# Refining a minibinder against a Pontibacter porin

The target is a porin family protein from Pontibacter. The binding site spans several strands, rich in hydrophobic and aromatic side chains, and nearby loop residues, many of them charged.

Target sequence: MKKVLLVLLLGVLTGSAQAQDPVKLPPALGVKGGVNYSRFAFTPDVDQQLLLGYTGGLVFKHFSTPNIGIQVELNYVQGGWKAIQNQDSSYTRSLDYIELPFLTHVALGDRNTRFILNLGPYVSYQLRDNGTDAPAGETPTGYQYKSIDNEFVYGLGFGIGMMQKTAMGTLQLEGRFTHGLRDVFSREIDLTSSKSQNISVTLSYLLSFGAGKGQE

The starting design is a helical minibinder of 90 residues: DDDDDEEEDEELLEEFEELLEELLELAEEDDDDDDEDEIFIEVLFAGNFALRYVLAKVKNEKIAIAAIIAYAVFLSKIEKLQEEKEEEKQ

Co-folded model of the target and the binder:
């Protein structure tokens, strides 16, 4: 652990020093909000509908060049799944996460309107499990009532969108797909995979700050 | 010249791809039973930092796209490796 953490720290420090160009964009900080459509990829598969939730948080961008940077976020994400058990009933399990993405940020286009791409890992921790009580008629599946085994999960994110620079800051609209790489339930003979899948649409408002503002 | 820049960009891409292979080997060889997820998280972050470094240095757009694709392939390989190690525990 310490050795790998040290290598990561040295890599960041070395990369930052070598990435110092004479022209840098200032860092930016802002807020985001939007909707999240969630399901889980279960094996064996489960009939389900997308569960609608909300997401919001803080966004930080640091640029290495005018086109390339990192976007780090701290988000509250409402996810889960809605399983269809029979023609008249369903089971909803709502899972709220705090999420910390570390995404490579690519911005292409003119100075005021740019297409954006975000790609990279995230980590997250479950803060709330809003599982419902079993319906009165007993359900045959065990996993919908099972406690979540892994509250800490990680995964990958990919997003595309647009940013628009304005006189009062930058607006950023993004569609993002995230896919969990860690099962939330321990694997069993009758449940071998339980990984999150999310599609979100968010709007962010960002303000630039710091030393880059005055250097030209 | 433009030719010199393109050769430097190609060399950066090759070094990046080699780094990704080394990270994949590191994740594959880790046999820590207590928390294998730590190595996966660490190699994903290391790969992402390296991608950002390469994209900041590369001037050729096609080579930059190739680096993004290489990282996406690396992500897919890490996902498969994680699945394989979880299946071995069952």
């Amino acid at each position: 652990m310490k050795k790998v953490l040290l290598v990561l720290l040295l890599g960041v420090l070395t990369g930052s020093a070598q990435a110092q160009d004479p022209v840098k964009l200032p860092p930016a900080l802002g807020v985001k909000g939007g909707v999240n459509y969630s399901r889980f990829a279960f094996t064996p598969d489960v009939d389900q509908q997308l569960l609608l939730g909300y997401t919001g948080g803080l966004v930080f961008k640091h640029f290495s060049t005018p086109n390339i940077g990192i976007q780090v976020e701290l988000n509250y994400v409402q996810g889960g799944w809605k399983a269809i058990q029979n023609q008249d009933s369903s089971y909803t399990r709502s899972l709220d996460y705090i999420e910390l993405p570390f995404l490579t940020h690519v911005a292409l286009g003119d100075r005021n309107t740019r297409f954006i791409l975000n790609l990279g890992p995230y980590v997250s921790y479950q803060l709330r499990d809003n599982g419902t009580d079993a319906p009165a008629g007993e359900t045959p599946t065990g996993y919908q009532y099972k406690s979540i085994d892994n509250e800490f999960v990680y995964g990958l994110g990919f997003g595309i969108g647009m940013m628009q620079k304005t006189a009062m800051g930058t607006l950023q609209l993004e569609g993002r797909f995230t896919h969990g790489l860690r099962d939330v339930f321990s694997r069993e003979i009758d449940l071998t995979s339980s990984k999150s899948q999310n599609i979100s649409v968010t709007l962010s408002y960002l303000l630039s700050f710091g030393a880059g503002k005055g250097q030209e | 010249d433009d030719d010199d820049d393109e050769e430097e960009d190609e060399e950066l891409l090759e070094e990046f791809e080699e780094l990704l292979e080394e990270l994949l080997e590191l994740a594959e060889e880790d046999d820590d039973d207590d928390d294998e997820d730590e190595i996966f998280i660490e190699v994903l972050f290391a790969g992402n930092f390296a991608l950002r470094y390469v994209l900041a240095k590369v001037k050729n757009e096609k080579i930059a796209i190739a680096a993004i694709i290489a990282y996406a392939v690396f992500l897919s390989k890490i996902e498969k490796l994680q699945e394989e190690k979880e299946e071995e525990k069952q």

All structures and outcomes here are computed rather than measured, so real binding may differ. Each candidate is built on and compared with the reference, the best design so far. Changes are always in the binder, and target residues are marked as such.

## 1. Ile41, Ala46 and Glu86

Problem: What follows from Ile41 to Phe, Ala46 to Val and Glu86 to Met? In helix 2, Ile41 rests against target Phe152 and Tyr154, while Ala46 has no lasting contact. In helix 3, Glu86 touches target Arg187 near the like-charged target Asp183.

Solution: Predicted binding is greatly reduced, and the binder cannot be placed reliably. The larger Phe41 may crowd its aromatic neighbours, but any of the changes could be responsible.

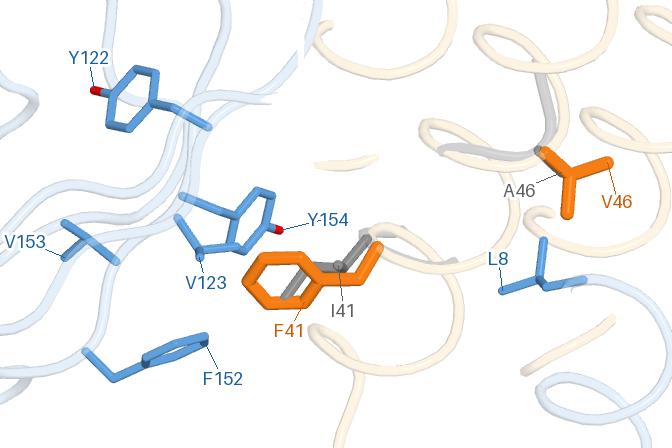
Ile41 to Phe and Ala46 to Val, overlaid on the reference pose, with old side chains gray, new ones orange and target residues, including Phe152 and Tyr154, blue. Here and below, any dashes link polar atoms that lie close in one sampled model; the text goes by what most predictions agree on, which may be fewer bonds.

## 2. Phe40

Problem: Phe40 in helix 2 lies against target Tyr154. What does Phe40 to Met do?

Solution: The candidate scores below the reference. Met40 still reaches the tyrosine, but the binder shifts and its salt bridges to the target rearrange. A flexible chain may hold this design in place less well than a ring.

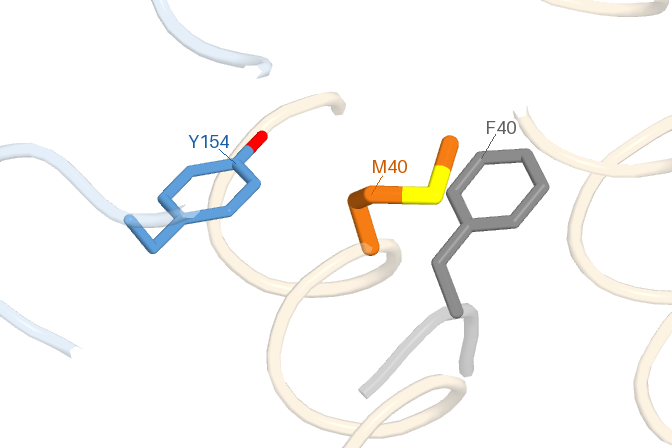
Phe40 to Met beside target Tyr154.

## 3. Ala56

Problem: Ala56 in helix 2 just grazes target Ser64, Thr65 and Ile68. How does Ala56 to Leu fare?

Solution: It is predicted to weaken binding sharply, leaving no dependable binding arrangement. Leucine is probably too bulky for the space.

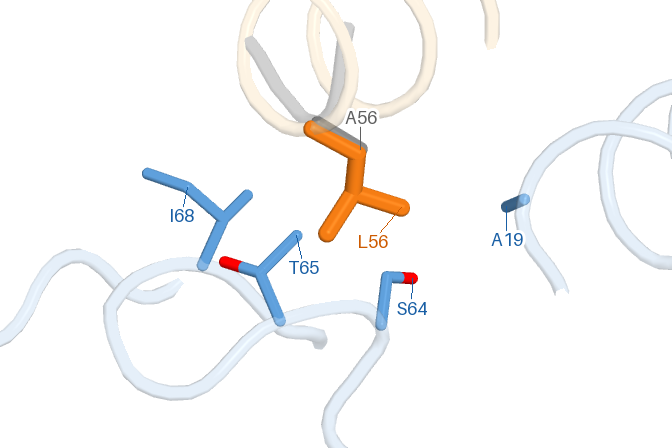
Ala56 to Leu, overlaid on the reference pose near target Ser64, Thr65 and Ile68.

## 4. Ala64

Problem: Ala64 in helix 3 makes no consistent contact with the target. What is the effect of Ala64 to Gln?

Solution: Predicted binding is greatly improved, and this candidate becomes the reference. Gln64 has no regular target partner either, and Glu83 even loses its salt bridge to target Arg187. The contacts do not explain the gain.

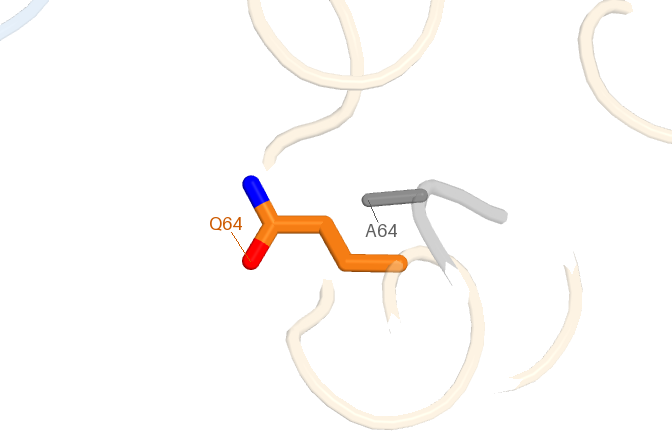
Ala64 to Gln, with no target residue near enough to show.

## 5. Val54, Gln82 and Glu83

Problem: What do Val54 to Thr, Gln82 to Tyr and Glu83 to Asp do together? Val54 in helix 2 lacks a regular target partner. In helix 3, Gln82 hydrogen-bonds to the backbone of target Leu181, and Glu83 brushes target Lys195.

Solution: The candidate scores above the reference, so all three changes carry forward. Tyr82 lies against target Leu181 and Arg182, and Asp83 forms salt bridges with target Arg187 and Lys195. Glu79 also gains a bridge to that lysine, while Glu86 loses one to target Arg187. Thr54 stays out of the interface. The ring's broad surface and better charge pairing may both help, though their shares cannot be separated.

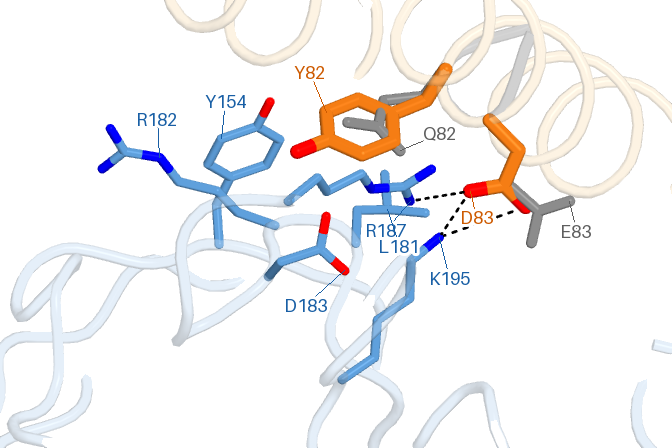
Gln82 to Tyr and Glu83 to Asp, overlaid on the candidate's pose near target Leu181, Arg182, Arg187 and Lys195.

## 6. Ser76, Ile78 and Gln90

Problem: In helix 3, Ser76 has no lasting contact and Ile78 grazes target Leu181. The terminal Gln90 skims target Arg187, Glu188, Leu191 and Thr192. What comes of Ser76 to Leu, Ile78 to Ala and Gln90 to Met?

Solution: Predicted binding is essentially unchanged, and the reference stays. The binder shifts and Met90 settles against target Arg187, Glu188, Ile189 and Thr192, while Leu76 and Ala78 make no firm contact. Extra packing at a chain end may be worth little.

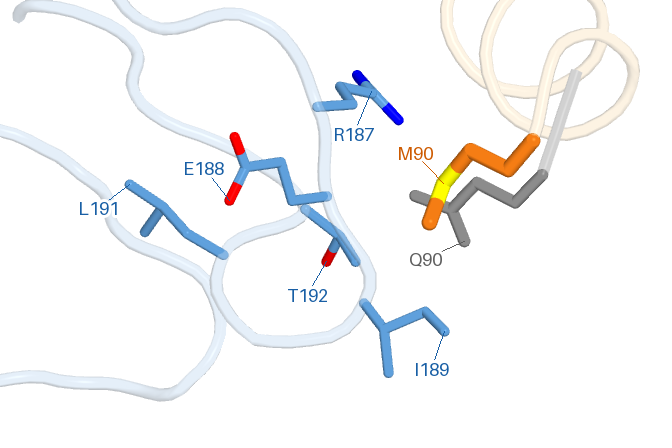
Gln90 to Met near target Arg187, Glu188, Ile189 and Thr192.

## 7. Leu44, Asp83 and Glu86

Problem: How do Leu44 to Gln, Asp83 to Asn and Glu86 to Trp compare? Leu44 in helix 2 touches target Tyr154 and Leu156, Asp83 pairs with target Arg187 and Lys195, and Glu86 leans on that arginine.

Solution: This candidate scores far below the reference. Gln44 only skims the strands, Asn83 trades its salt bridges for a hydrogen bond to target Arg187, and Trp86 meets target Arg187 and Thr192. Glu79 loses its bridge too. Lost hydrophobic packing and lost charge are both plausible causes.

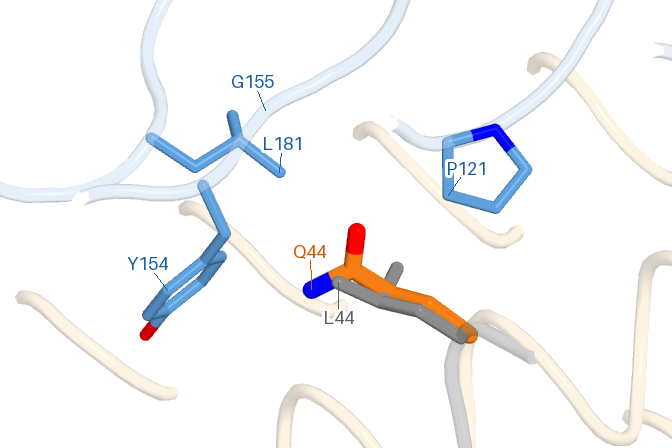
Leu44 to Gln, overlaid on the candidate's pose near target Pro121, Tyr154, Gly155 and Leu181.

## 8. Arg52

Problem: Arg52 in helix 2 lies along target Ile70 and Thr104. What happens with Arg52 to His?

Solution: The candidate scores about level with the reference and is not kept. His52 touches target Ile68, Gly69 and Ile70, and hydrogen-bonds to target Ser64 and the backbone of target Gly69. One set of contacts seems to substitute for the other.

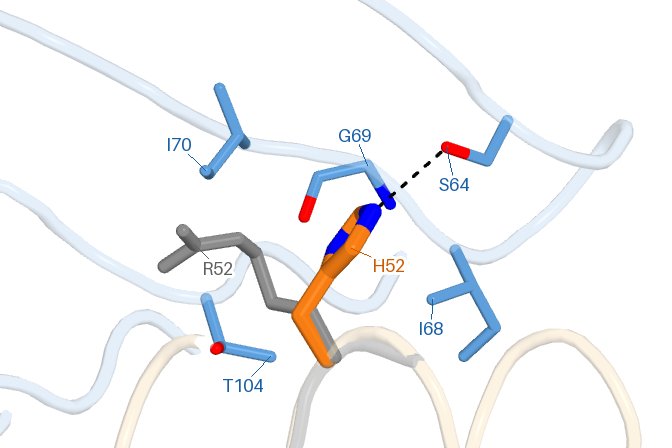
Arg52 to His, overlaid on the candidate's pose near target Ser64, Gly69, Ile70 and Thr104.

## 9. Leu44, Leu55 and Asp83

Problem: Leu44 contacts target Tyr154 and Leu156, Leu55 in helix 2 meets target Ile68, and Asp83 bridges target Arg187 and Lys195. What results from Leu44 to Ala, Leu55 to Met and Asp83 to His?

Solution: Together they are predicted to weaken binding substantially. Met55 keeps its partner, but Ala44 now touches target Pro121 and His83 disengages. The binder shifts, costing Asp37 its hydrogen bond to target Tyr154 and salt bridge to target Arg182. Positions 44 and 83 are again the likely culprits, though neither is tested alone.

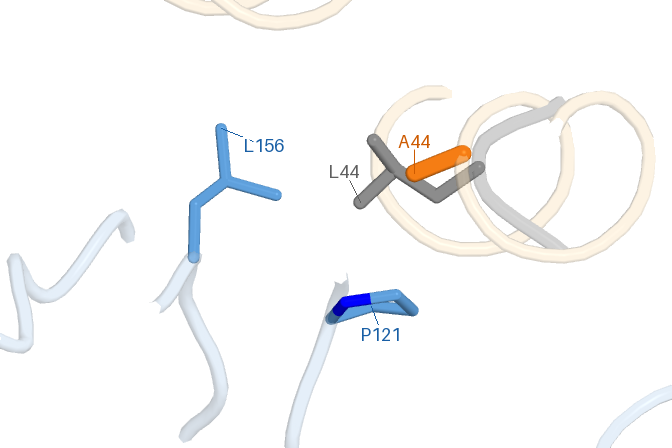
Leu44 to Ala, overlaid on the candidate's pose near target Pro121 and Leu156.

## 10. Ala56

Problem: Ala56 lightly touches target Thr65 and Ile68. Where does Ala56 to Thr land?

Solution: Predicted binding is about the same, so alanine remains. Thr56 sits more fully against both residues. The space appears to accept a modest side chain, unlike leucine, without rewarding it.

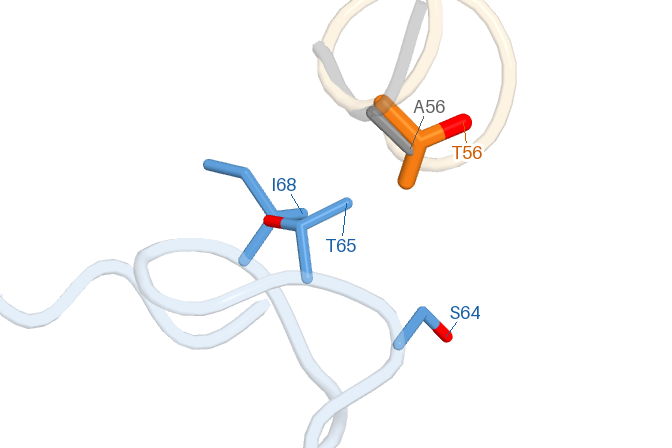
Ala56 to Thr beside target Ser64, Thr65 and Ile68.

## 11. Phe40, Ala56 and Ser76

Problem: What about Phe40 to Pro, Ala56 to Ser and Ser76 to Thr? Phe40 meets target Tyr154, Ala56 grazes target Thr65 and Ile68, and Ser76 has no regular partner.

Solution: Predicted binding is strongly reduced. Pro40 loses contact, Ser56 makes only glancing ones and Thr76 gains none. The binder shifts, and Asp37, Glu79 and Tyr82 each lose an interaction. Proline, which lacks a backbone hydrogen-bond donor, may distort helix 2, although its effect is not isolated.

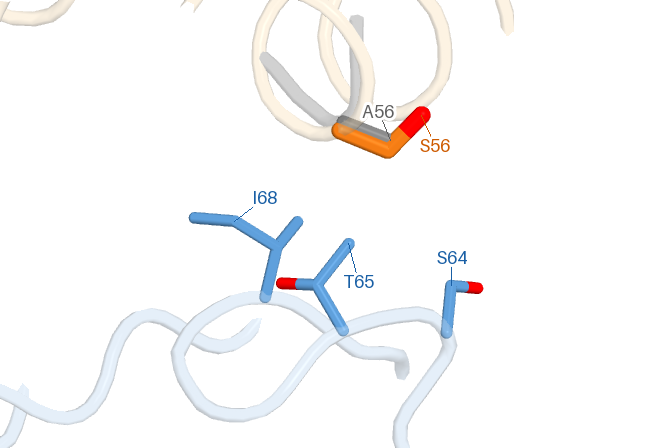
Ala56 to Ser beside target Ser64, Thr65 and Ile68.

## 12. Glu8

Problem: Glu8 sits in helix 1, outside the interface. What does the charge reversal Glu8 to Lys bring?

Solution: It leaves predicted binding effectively unchanged and is not retained. Lys8 finds no target partner either, which probably makes this charge unimportant.

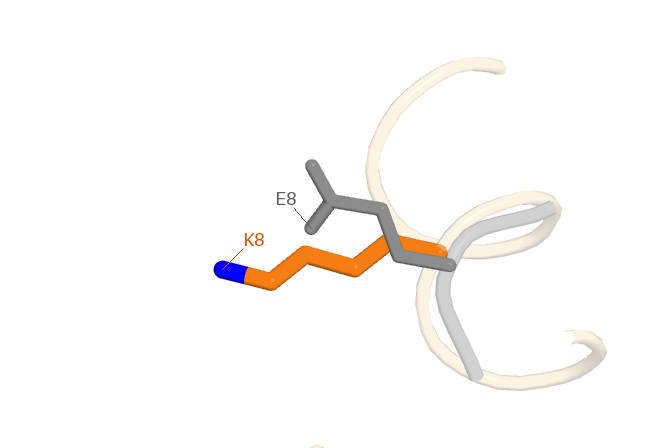
Glu8 to Lys, with no target residue close enough to appear.

## 13. Phe40

Problem: Phe40 still rests on target Tyr154. How does Phe40 to Met behave in the current reference?

Solution: This time the two designs score about alike, and phenylalanine stays. Met40 maintains the tyrosine contact without the shift seen in candidate 2. The changes adopted since then may make the interface more tolerant.

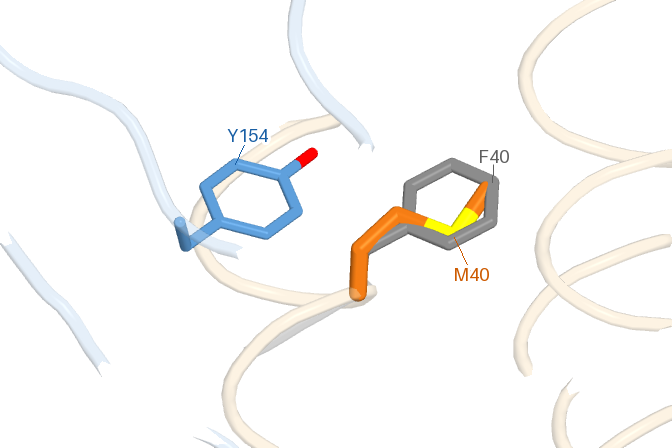
Phe40 to Met, overlaid on the candidate's pose beside target Tyr154.

## 14. Phe40, Tyr82 and Asp83

Problem: Phe40 touches target Tyr154, Tyr82 covers target Leu181 and Arg182, and Asp83 pairs with target Arg187 and Lys195. What do Phe40 to Tyr, Tyr82 to Gln and Asp83 to Glu yield?

Solution: Predicted binding is reduced. Tyr40 keeps its contact and Gln82 hydrogen-bonds to the backbone of target Leu181, but Glu83 disengages and Glu79 loses its bridge to target Lys195. This mirrors candidate 5, suggesting that the Tyr82 and Asp83 pair matters, though Tyr40 could contribute.

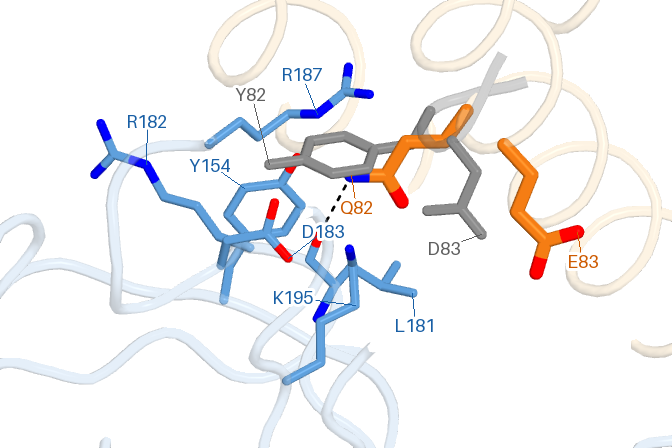
Tyr82 to Gln and Asp83 to Glu near target Leu181, Arg182, Arg187 and Lys195.

## 15. Asp5, Arg52 and Glu86

Problem: How do Asp5 to Glu, Arg52 to Pro and Glu86 to Ile play out? Asp5 in helix 1 is outside the interface, Arg52 meets target Ile70 and Thr104, and Glu86 touches target Arg187.

Solution: The candidate scores far below the reference. Pro52 and Ile86 keep those partners, but Asn48 switches its hydrogen bond from the backbone of target Leu119 to that of target Phe102. A proline-induced distortion of helix 2 is a plausible, unproven cause.

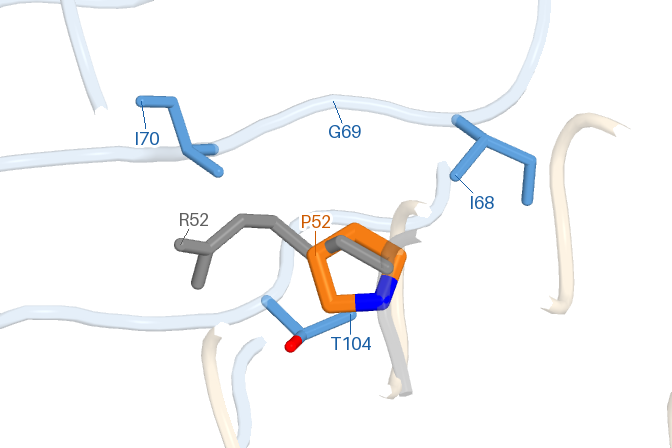
Arg52 to Pro, overlaid on the candidate's pose near target Ile68, Gly69, Ile70 and Thr104.

## What this target wants

The best design is candidate 5, which scores far above the start and carries Val54 to Thr, Ala64 to Gln, Gln82 to Tyr and Glu83 to Asp.

Final sequence: DDDDDEEEDEELLEEFEELLEELLELAEEDDDDDDEDEIFIEVLFAGNFALRYTLAKVKNEKIQIAAIIAYAVFLSKIEKLYDEKEEEKQ

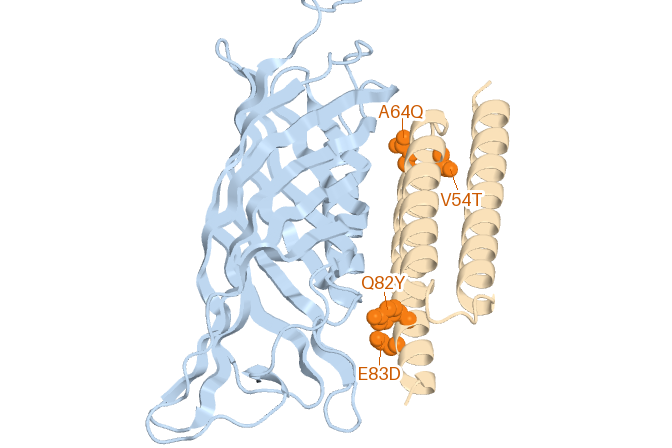
The final complex, with the target pale blue, the binder pale orange and side chains that differ from the start as orange spheres.

Along the strands, the predictions favor a largely hydrophobic face on helix 2. Phe40, Ile41 and Leu44 gather around target Tyr154, and Phe45, Leu51 and Leu55 extend the patch, joined by Tyr71 and Leu75 from helix 3. Asp37 and Asn48 supply polar anchors.

Near the target's loop, they favor an aromatic ring at binder position 82 together with acidic side chains, Glu79 and the shorter Asp83, facing the positive patch of target Arg187 and Lys195. They also favor Gln64, for reasons the contacts do not reveal, and tolerate His52 or Thr56.

The predictions argue against a side chain as bulky as leucine at binder position 56. With less certainty, because these changes come in combinations, they also disfavor proline in helix 2, a larger residue at 41, and giving up Leu44's hydrophobic bulk along with Asp83's charge.